Client: The target is thioredoxin from Chlamydiia: MAESELIEQLDDGNFASFINEGVVLVDFFAEWCGPCRMLGPILKQVAEEMQGKARIAQVDIDKAQEVTAKEEIASVPTLVLYKNGEEINRIVGLKDADALSRLISSAL

The starting minibinder is: GEEELESLSEEEFLRMQVRFMRQWARRQGLEELYKLSDEEWIELIREVGGPNLATFEADDPRKIIAAYRRRAAQ

Structure prediction before any mutation:
């Protein structure tokens, strides 16, 4: 099985159901965004550390336009932390794994 | 020195950003854009880019296209 299965790719069809339960960190990104691409390895590390505690997902803002608009995403990368379907925090810009792990842990 | 290290780091970010914008332009079929030189891409990115190169606005690709078309019309 591929390690990429730890990070779920969300779209307009599955976003709401995915974030509805538990602690979920969602990375809103775009393919043309260089800093967004640098976040990929960081998210993989965090997903491995948080396995069984929190889930990590990504949304491509150019593909998931309804979600992007509804969540009011104005810039990329934007990371939004959800707990049981409700946004509890958001951060904009590239962050390291320690910062993201601390953010997620605060919601556990 | 320190300035050279910061300039190289900023240039590395810009060239990486150029690579991803060029790949995006290629997928969109925007031949006039993806064939531009790195320097021309950097000028467009700097005209519309965010304050710290760590983020971009969701409509920055649209702004890049508009900036290019303005320059080409001159």
């Amino acid at each position: 099985m591929a390690e990429s299965e730890l990070i779920e790719q969300l779209d307009d069809g599955n976003f709401a159901s995915f974030i509805n339960e538990g602690v979920v960190l969602v990375d809103f990104f775009a393919e043309w965004c260089g800093p967004c691409r640098m976040l990929g390895p960081i998210l993989k590390q965090v997903a491995e550390e948080m396995q069984g505690k929190a889930r990590i997902a990504q949304v491509d803002i150019d593909k998931a336009q309804e979600v992007t608009a509804k969540e009011e995403i104005a810039s990329v990368p934007t990371l939004v932390l959800y707990k049981n379907g409700e946004e509890i925090n958001r951060i904009v810009g590239l962050k390291d794994a320690d910062a993201l792990s601390r953010l997620i842990s605060s919601a556990l | 020195g320190e300035e050279e290290l910061e300039s190289l780091s900023e240039e590395e970010f810009l060239r990486m950003q150029v690579r991803f914008m060029r790949q995006w332009a290629r997928r969109q079929g925007l031949e006039e854009l993806y064939k531009l030189s790195d320097e021309e891409w950097i000028e467009l990115i700097r005209e519309v880019g965010g304050p710290n190169l760590a983020t971009f606005e969701a409509d920055d690709p649209r702004k890049i296209i508009a900036a290019y078309r303005r320059r080409a019309a001159q």

Consultant: All structures and binding effects here are computed rather than measured, so they may be mistaken.

Client: Does Phe20Tyr/Asp60Phe disrupt the binder's association with the target?

Consultant: No, predicted association is strongly promoted, and this becomes the parent sequence. Tyr20, in the binder's first helix, keeps phenylalanine's contacts with target Trp32, Gly34 and Arg37. In the fourth helix, Asp60 only grazes Trp32, whereas Phe60 rests against it. Replacing a charge with a ring beside tryptophan plausibly helps, though neither substitution is tested alone.

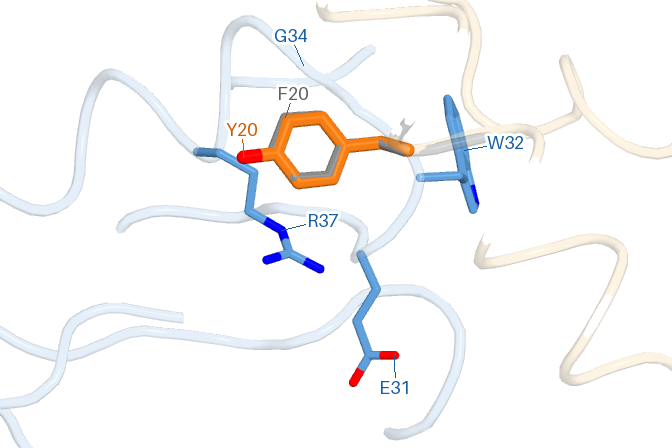
Phe20Tyr near target Glu31, Trp32, Gly34 and Arg37, with the old side chain gray, the new one orange and target residues blue. Only one of the repeated predictions is pictured each time, with dashes for its possible hydrogen bonds; the text goes by what most predictions agree on, which may be fewer bonds.

Client: Which binds more strongly, Glu2Phe/Ala58Leu or the parent sequence?

Consultant: Neither; they look equivalent in the predictions, so the parent stays. Binder Phe2 makes no lasting contact. In the binder's loop, Leu58 reaches target Ile61, Ile73, Ala74 and Ser75 but loses alanine's backbone hydrogen bond to Ala74, perhaps an even trade.

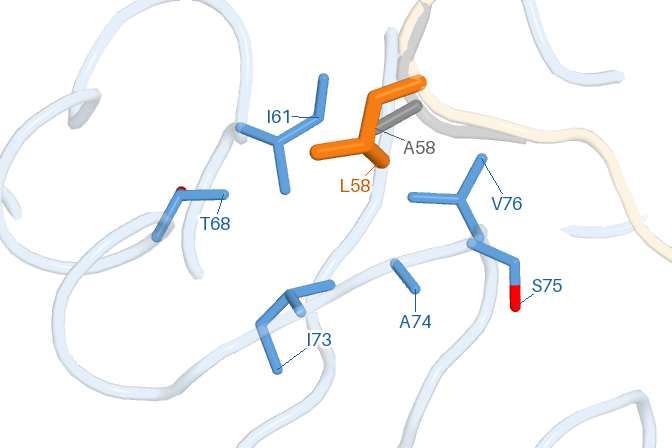
Ala58Leu with target Ile61, Thr68 and Ile73 through Val76.

Client: Is Met21Trp/Phe56Val better, worse or a tie?

Consultant: Far worse, as modelled. Both new residues keep their predecessors' partners, but binder Gln17 loses its hydrogen bonds to the backbone of target Trp32 and Gly34. Bulky Trp21 may crowd that region, or valine may cover Trp32 and Pro35 too thinly.

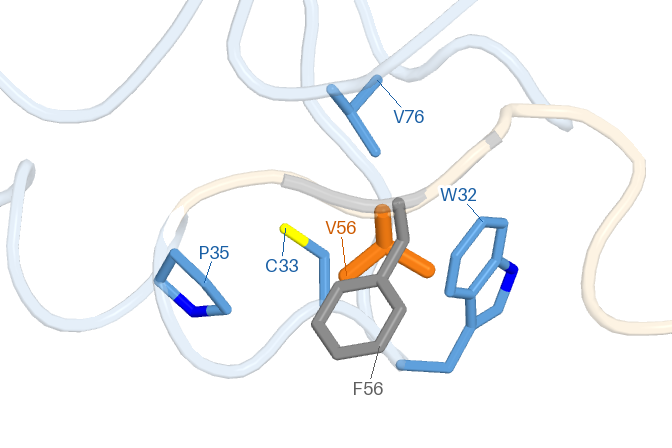
Phe56Val with target Trp32, Cys33, Pro35 and Val76.

Client: Does Leu5Phe/Phe56Arg disrupt association?

Consultant: Yes, it is predicted to. Binder Phe5 meets target Ile42 and Leu94 just as leucine does. Arg56 still touches Trp32 and Pro35 and keeps the backbone bond to Val76, but a flexible, charged side chain probably suits that nonpolar surface poorly.

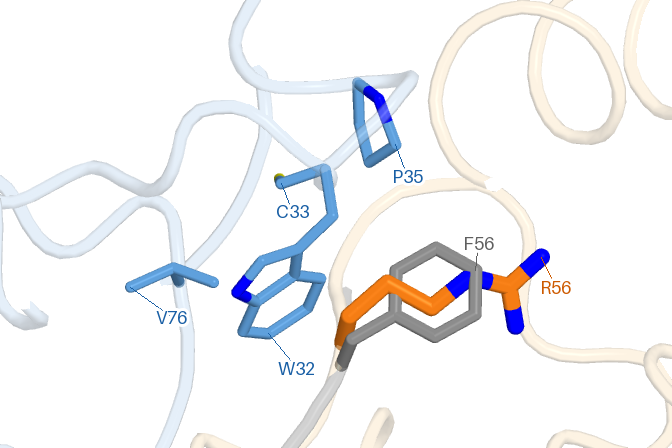
Phe56Arg beside target Trp32, Cys33, Pro35 and Val76.

Client: How does Leu5Pro/Arg27Lys rank against the parent sequence?

Consultant: Their computed binding is about equal. Binder Pro5 keeps target Ile42 and exchanges Leu94 for Asp96. Lys27 preserves the salt bridge to target Glu31 and avoids arginine's closeness to the positively charged Arg37, without evident benefit.

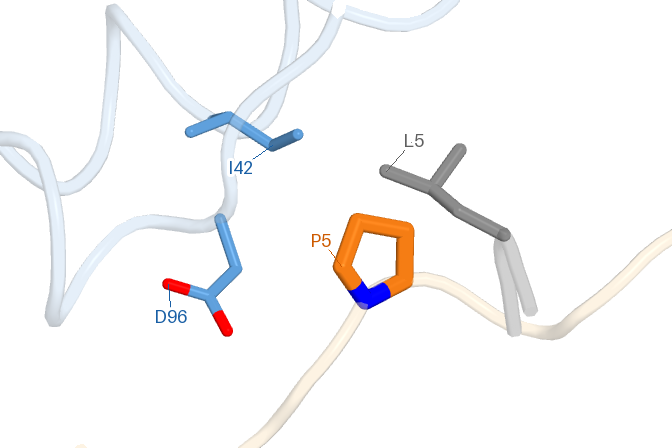
Leu5Pro near target Ile42 and Asp96, with the old binder laid onto the new pose.

Client: What is the verdict on Glu2Ser/Phe56Asn?

Consultant: Worse, by prediction. Binder Ser2 only brushes target Asp96, as glutamate does. Asn56 keeps Trp32 and the backbone bond to Val76 but lets go of Pro35, suggesting that a small polar group cannot replace the ring.

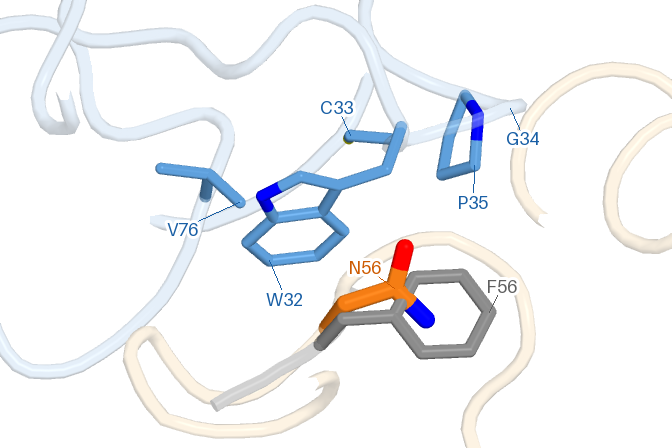
Phe56Asn with target Trp32 through Pro35, and Val76.

Client: Does Glu2Phe/Leu5Pro interfere with association?

Consultant: No, modelled association is essentially unaffected. Binder Phe2 now leans on target Leu94, while Pro5 gives up leucine's contacts with Ile42 and Leu94. This end of the helix seems to rearrange at little cost.

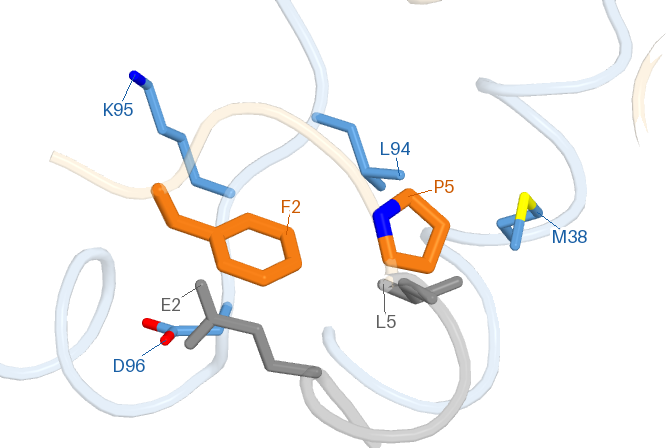
Glu2Phe/Leu5Pro near target Met38, Leu94, Lys95 and Asp96, with the old binder superposed on the new pose.

Client: Which is stronger, Glu2Leu/Leu8Val or the parent sequence?

Consultant: Neither is predicted to lead. Binder Leu2 settles against target Asp96, and the shorter Val8 loses leucine's contact with Met38, which appears dispensable.

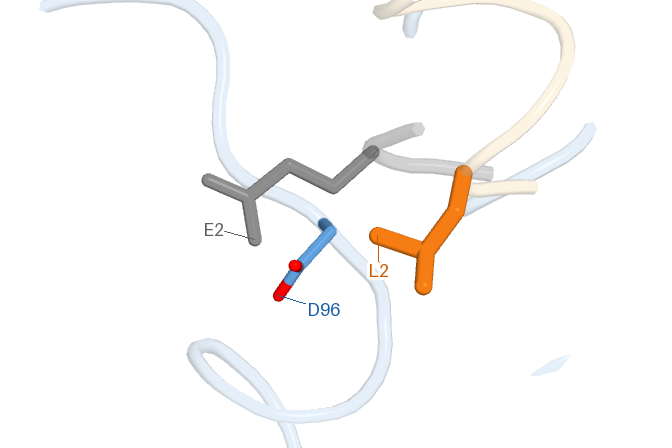
Glu2Leu beside target Asp96.

Client: How would you label Glu2Asp/Met21Lys?

Consultant: Far worse in the predictions. Binder Asp2 loses only a glancing contact with target Asp96. Lys21 still lies against target Trp32 and gains a hydrogen bond to its backbone, but binder Gln17 loses its own bond there. Since position 2 is otherwise tolerant, I suspect the lysine, which brings charge to a spot where methionine is nonpolar.

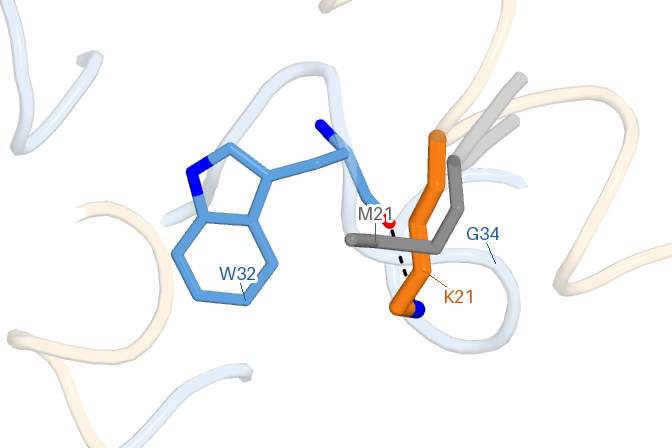
Met21Lys with target Trp32 and Gly34.

Client: Is association disrupted by Glu2Phe/Glu57Lys?

Consultant: No, computed association hardly moves. Binder Phe2 spreads over target Leu94, Lys95 and Asp96 to no apparent advantage. Loop residue 57 only skims target Trp32, Ala74 and Ser75 with either charge, which may explain why the reversal is tolerated.

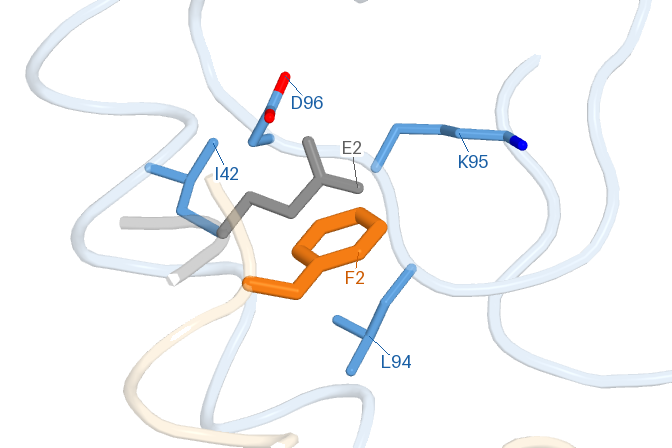
Glu2Phe with target Ile42, Leu94, Lys95 and Asp96.

Client: Rank Leu8Ala/Phe56Tyr against the parent sequence.

Consultant: The variant is predicted to bind more strongly and becomes the new parent sequence. Binder Ala8 drops the contact with target Met38, while Tyr56 keeps the ring against Trp32 and Pro35 and the backbone bond to Val76. These contacts do not explain the gain, and either substitution could be responsible.

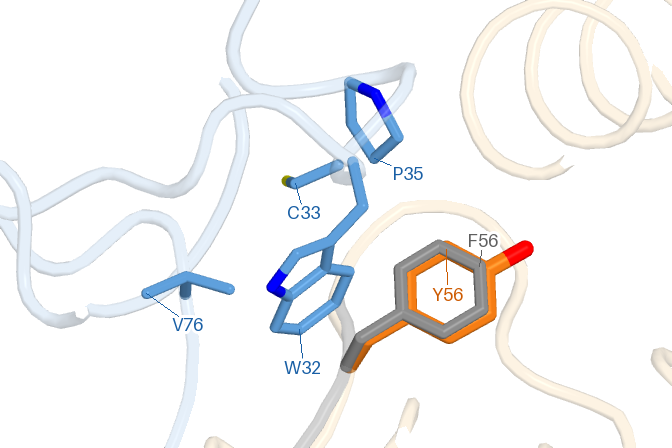
Phe56Tyr with target Trp32, Cys33, Pro35 and Val76.

Client: Better, worse or a tie for Glu6Arg/Thr55Ser?

Consultant: A predicted tie. Binder position 6 has no stable contact either way. Ser55 loses threonine's hydrogen bond to the backbone of target Val76, while binder Ala54 gains a backbone bond with target Leu94, possibly compensating.

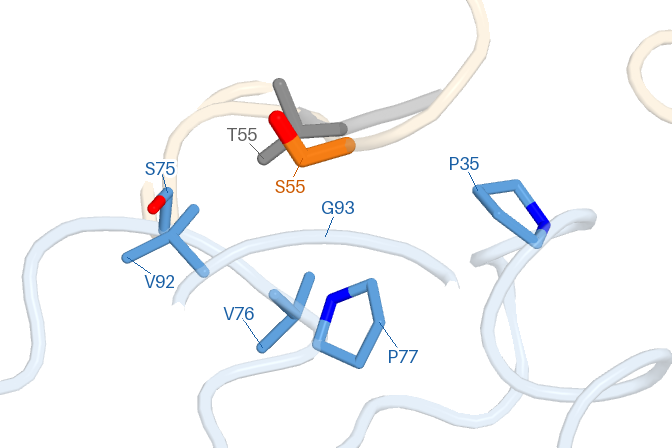
Thr55Ser among target Pro35, Ser75, Val76, Pro77, Val92 and Gly93.

Client: Does Met16Ser/Phe60Tyr disrupt association?

Consultant: Yes, severely, according to the predictions. Binder Met16 covers target Gly34 and Met38, whereas little Ser16 holds neither. Tyr60 stays against Trp32 but adds a hydroxyl. Lost nonpolar packing is a plausible cause, although the tyrosine may contribute.

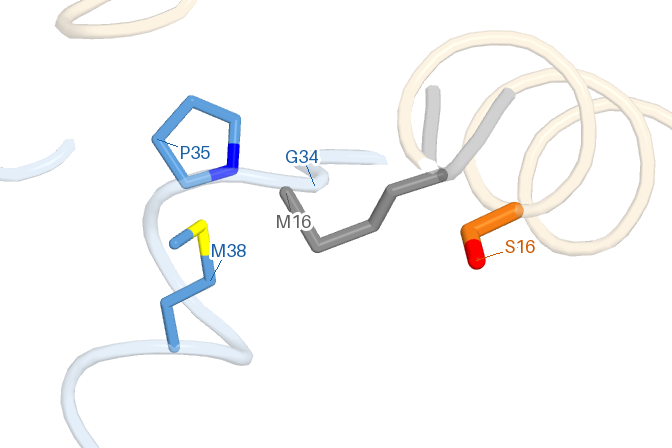
Met16Ser with target Gly34, Pro35 and Met38.

Client: Which binds more strongly, Ala54Ser/Tyr56Met or the parent sequence?

Consultant: The parent, as modelled. Binder position 54 remains only lightly engaged. Met56 keeps target Trp32 but trades Pro35 for Cys33, and binder Thr55 loses its bond to Val76. A nonpolar chain seems an incomplete substitute for a flat ring.

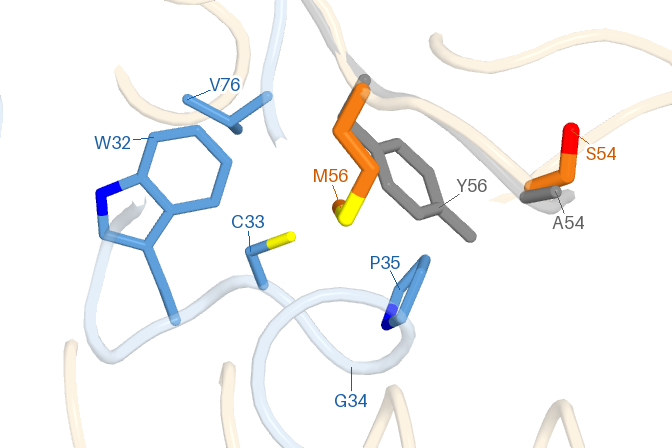
Ala54Ser/Tyr56Met near target Trp32 through Pro35, and Val76.

Client: How would you tag Glu57Leu/Phe60Glu?

Consultant: Far worse by prediction, with no reliable bound arrangement from which to read new contacts. Binder Glu57 is peripheral in the parent, so the likelier cause is putting a negative charge where Phe60 meets target Trp32.

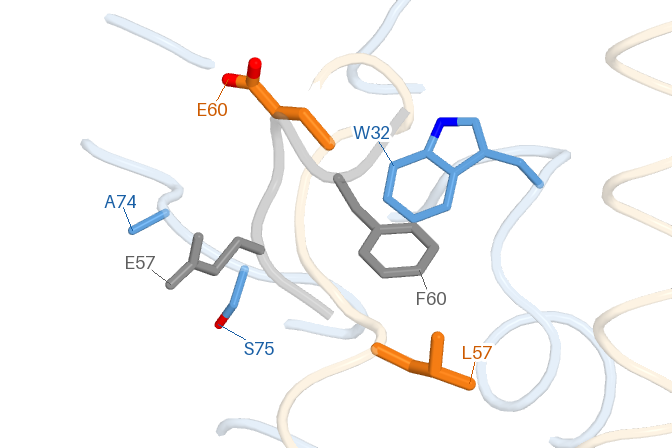
Glu57Leu/Phe60Glu near target Trp32, Ala74 and Ser75, with the variant laid onto the earlier design's pose.

Client: Does Tyr56Phe/Phe60Trp disturb association?

Consultant: Yes, predicted association falls sharply. Both binder rings still touch target Trp32, though binder Thr55 loses its bond to Val76. Tryptophan may be too large at 60, but undoing Tyr56 could account for part of the loss.

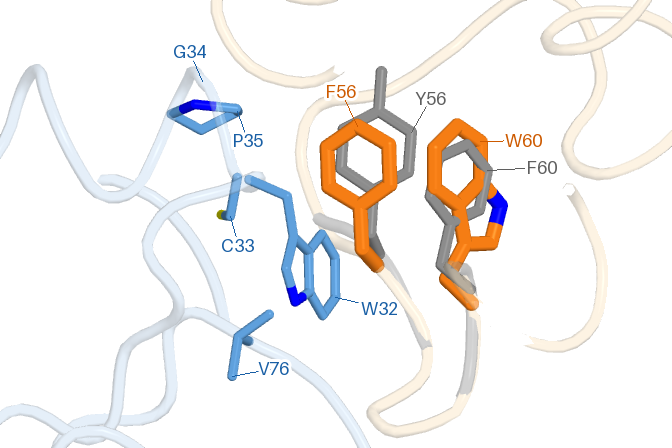
Tyr56Phe/Phe60Trp with target Trp32 through Pro35, and Val76.

Client: Where does Phe13Val/Gln17Tyr rank?

Consultant: Below the parent sequence in computed binding. Binder Val13 loses phenylalanine's contact with target Met38. Tyr17 lies over Gly34, Pro35 and Met38 but lacks glutamine's hydrogen bonds to the target backbone. It may also displace its binder neighbors, since Met16 leaves Gly34 and Met38, and Tyr20 leaves Trp32.

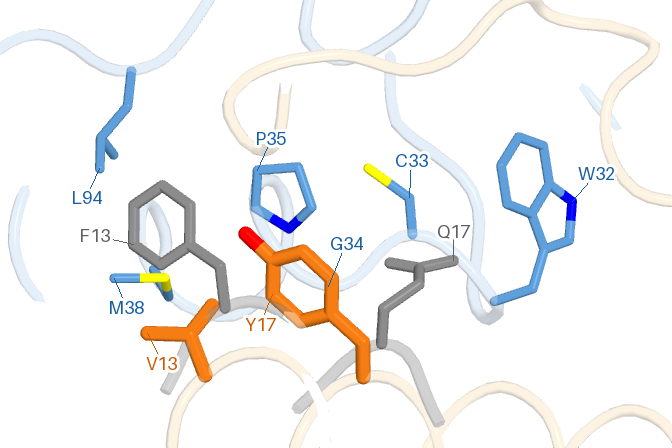
Phe13Val/Gln17Tyr with target Trp32 through Pro35, Met38 and Leu94.

Client: Is Met16Leu/Glu57Tyr better, worse or a tie?

Consultant: A tie, as modelled. Binder Leu16 covers target Gly34 and Met38 as methionine does, suggesting that a similarly sized nonpolar side chain suffices. Tyr57 remains at the fringe of the interface.

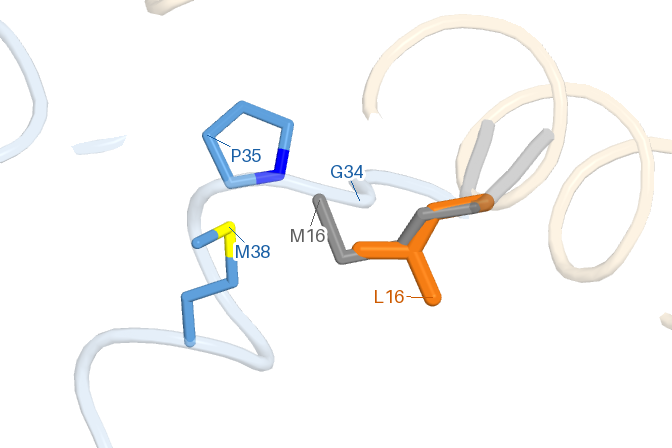
Met16Leu with target Gly34, Pro35 and Met38.

Client: Which design is best overall?

Consultant: The one carrying Leu8Ala/Phe20Tyr/Phe56Tyr/Asp60Phe, predicted to bind far better than the start, with a confidently modelled interface: GEEELESASEEEFLRMQVRYMRQWARRQGLEELYKLSDEEWIELIREVGGPNLATYEADFPRKIIAAYRRRAAQ

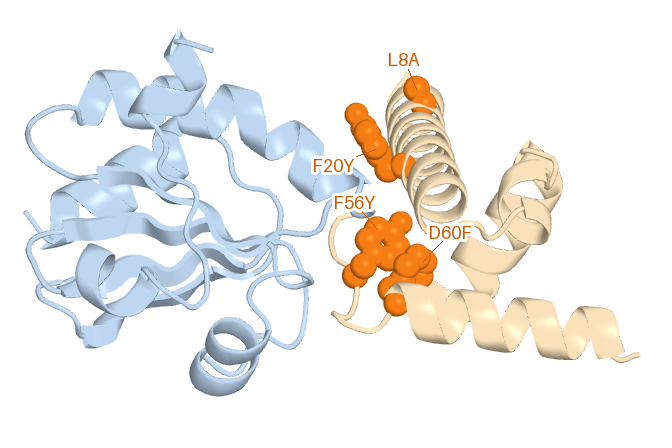
The whole final complex, with the target pale blue, the binder pale orange and side chains that differ from the start as orange spheres.

Client: What does this target want from a binder?

Consultant: The predictions favor surrounding target Trp32 with aromatic and nonpolar side chains, here binder Tyr20, Met21, Trp24, Tyr56, Phe60 and Pro61. They favor tyrosine or phenylalanine at 56, reaching target Pro35 too, and phenylalanine specifically at 60. Methionine or leucine suits 16, covering target Gly34 and Met38, with binder Phe13 alongside.

Around that core, the favored design has Gln17 bonding to the backbone of target Trp32 and Gly34, a positive residue at 27 pairing with target Glu31, and loop residues 55, 56 and 58 bonding to the backbone of target Val76 and Ala74. Binder positions 2, 5, 6, 8 and 57 look permissive.

Because substitutions come in pairs, individual blame is inferred, but the predictions argue against serine at 16, tyrosine at 17, lysine or tryptophan at 21, nonaromatic residues at 56, and charged or larger residues at 60.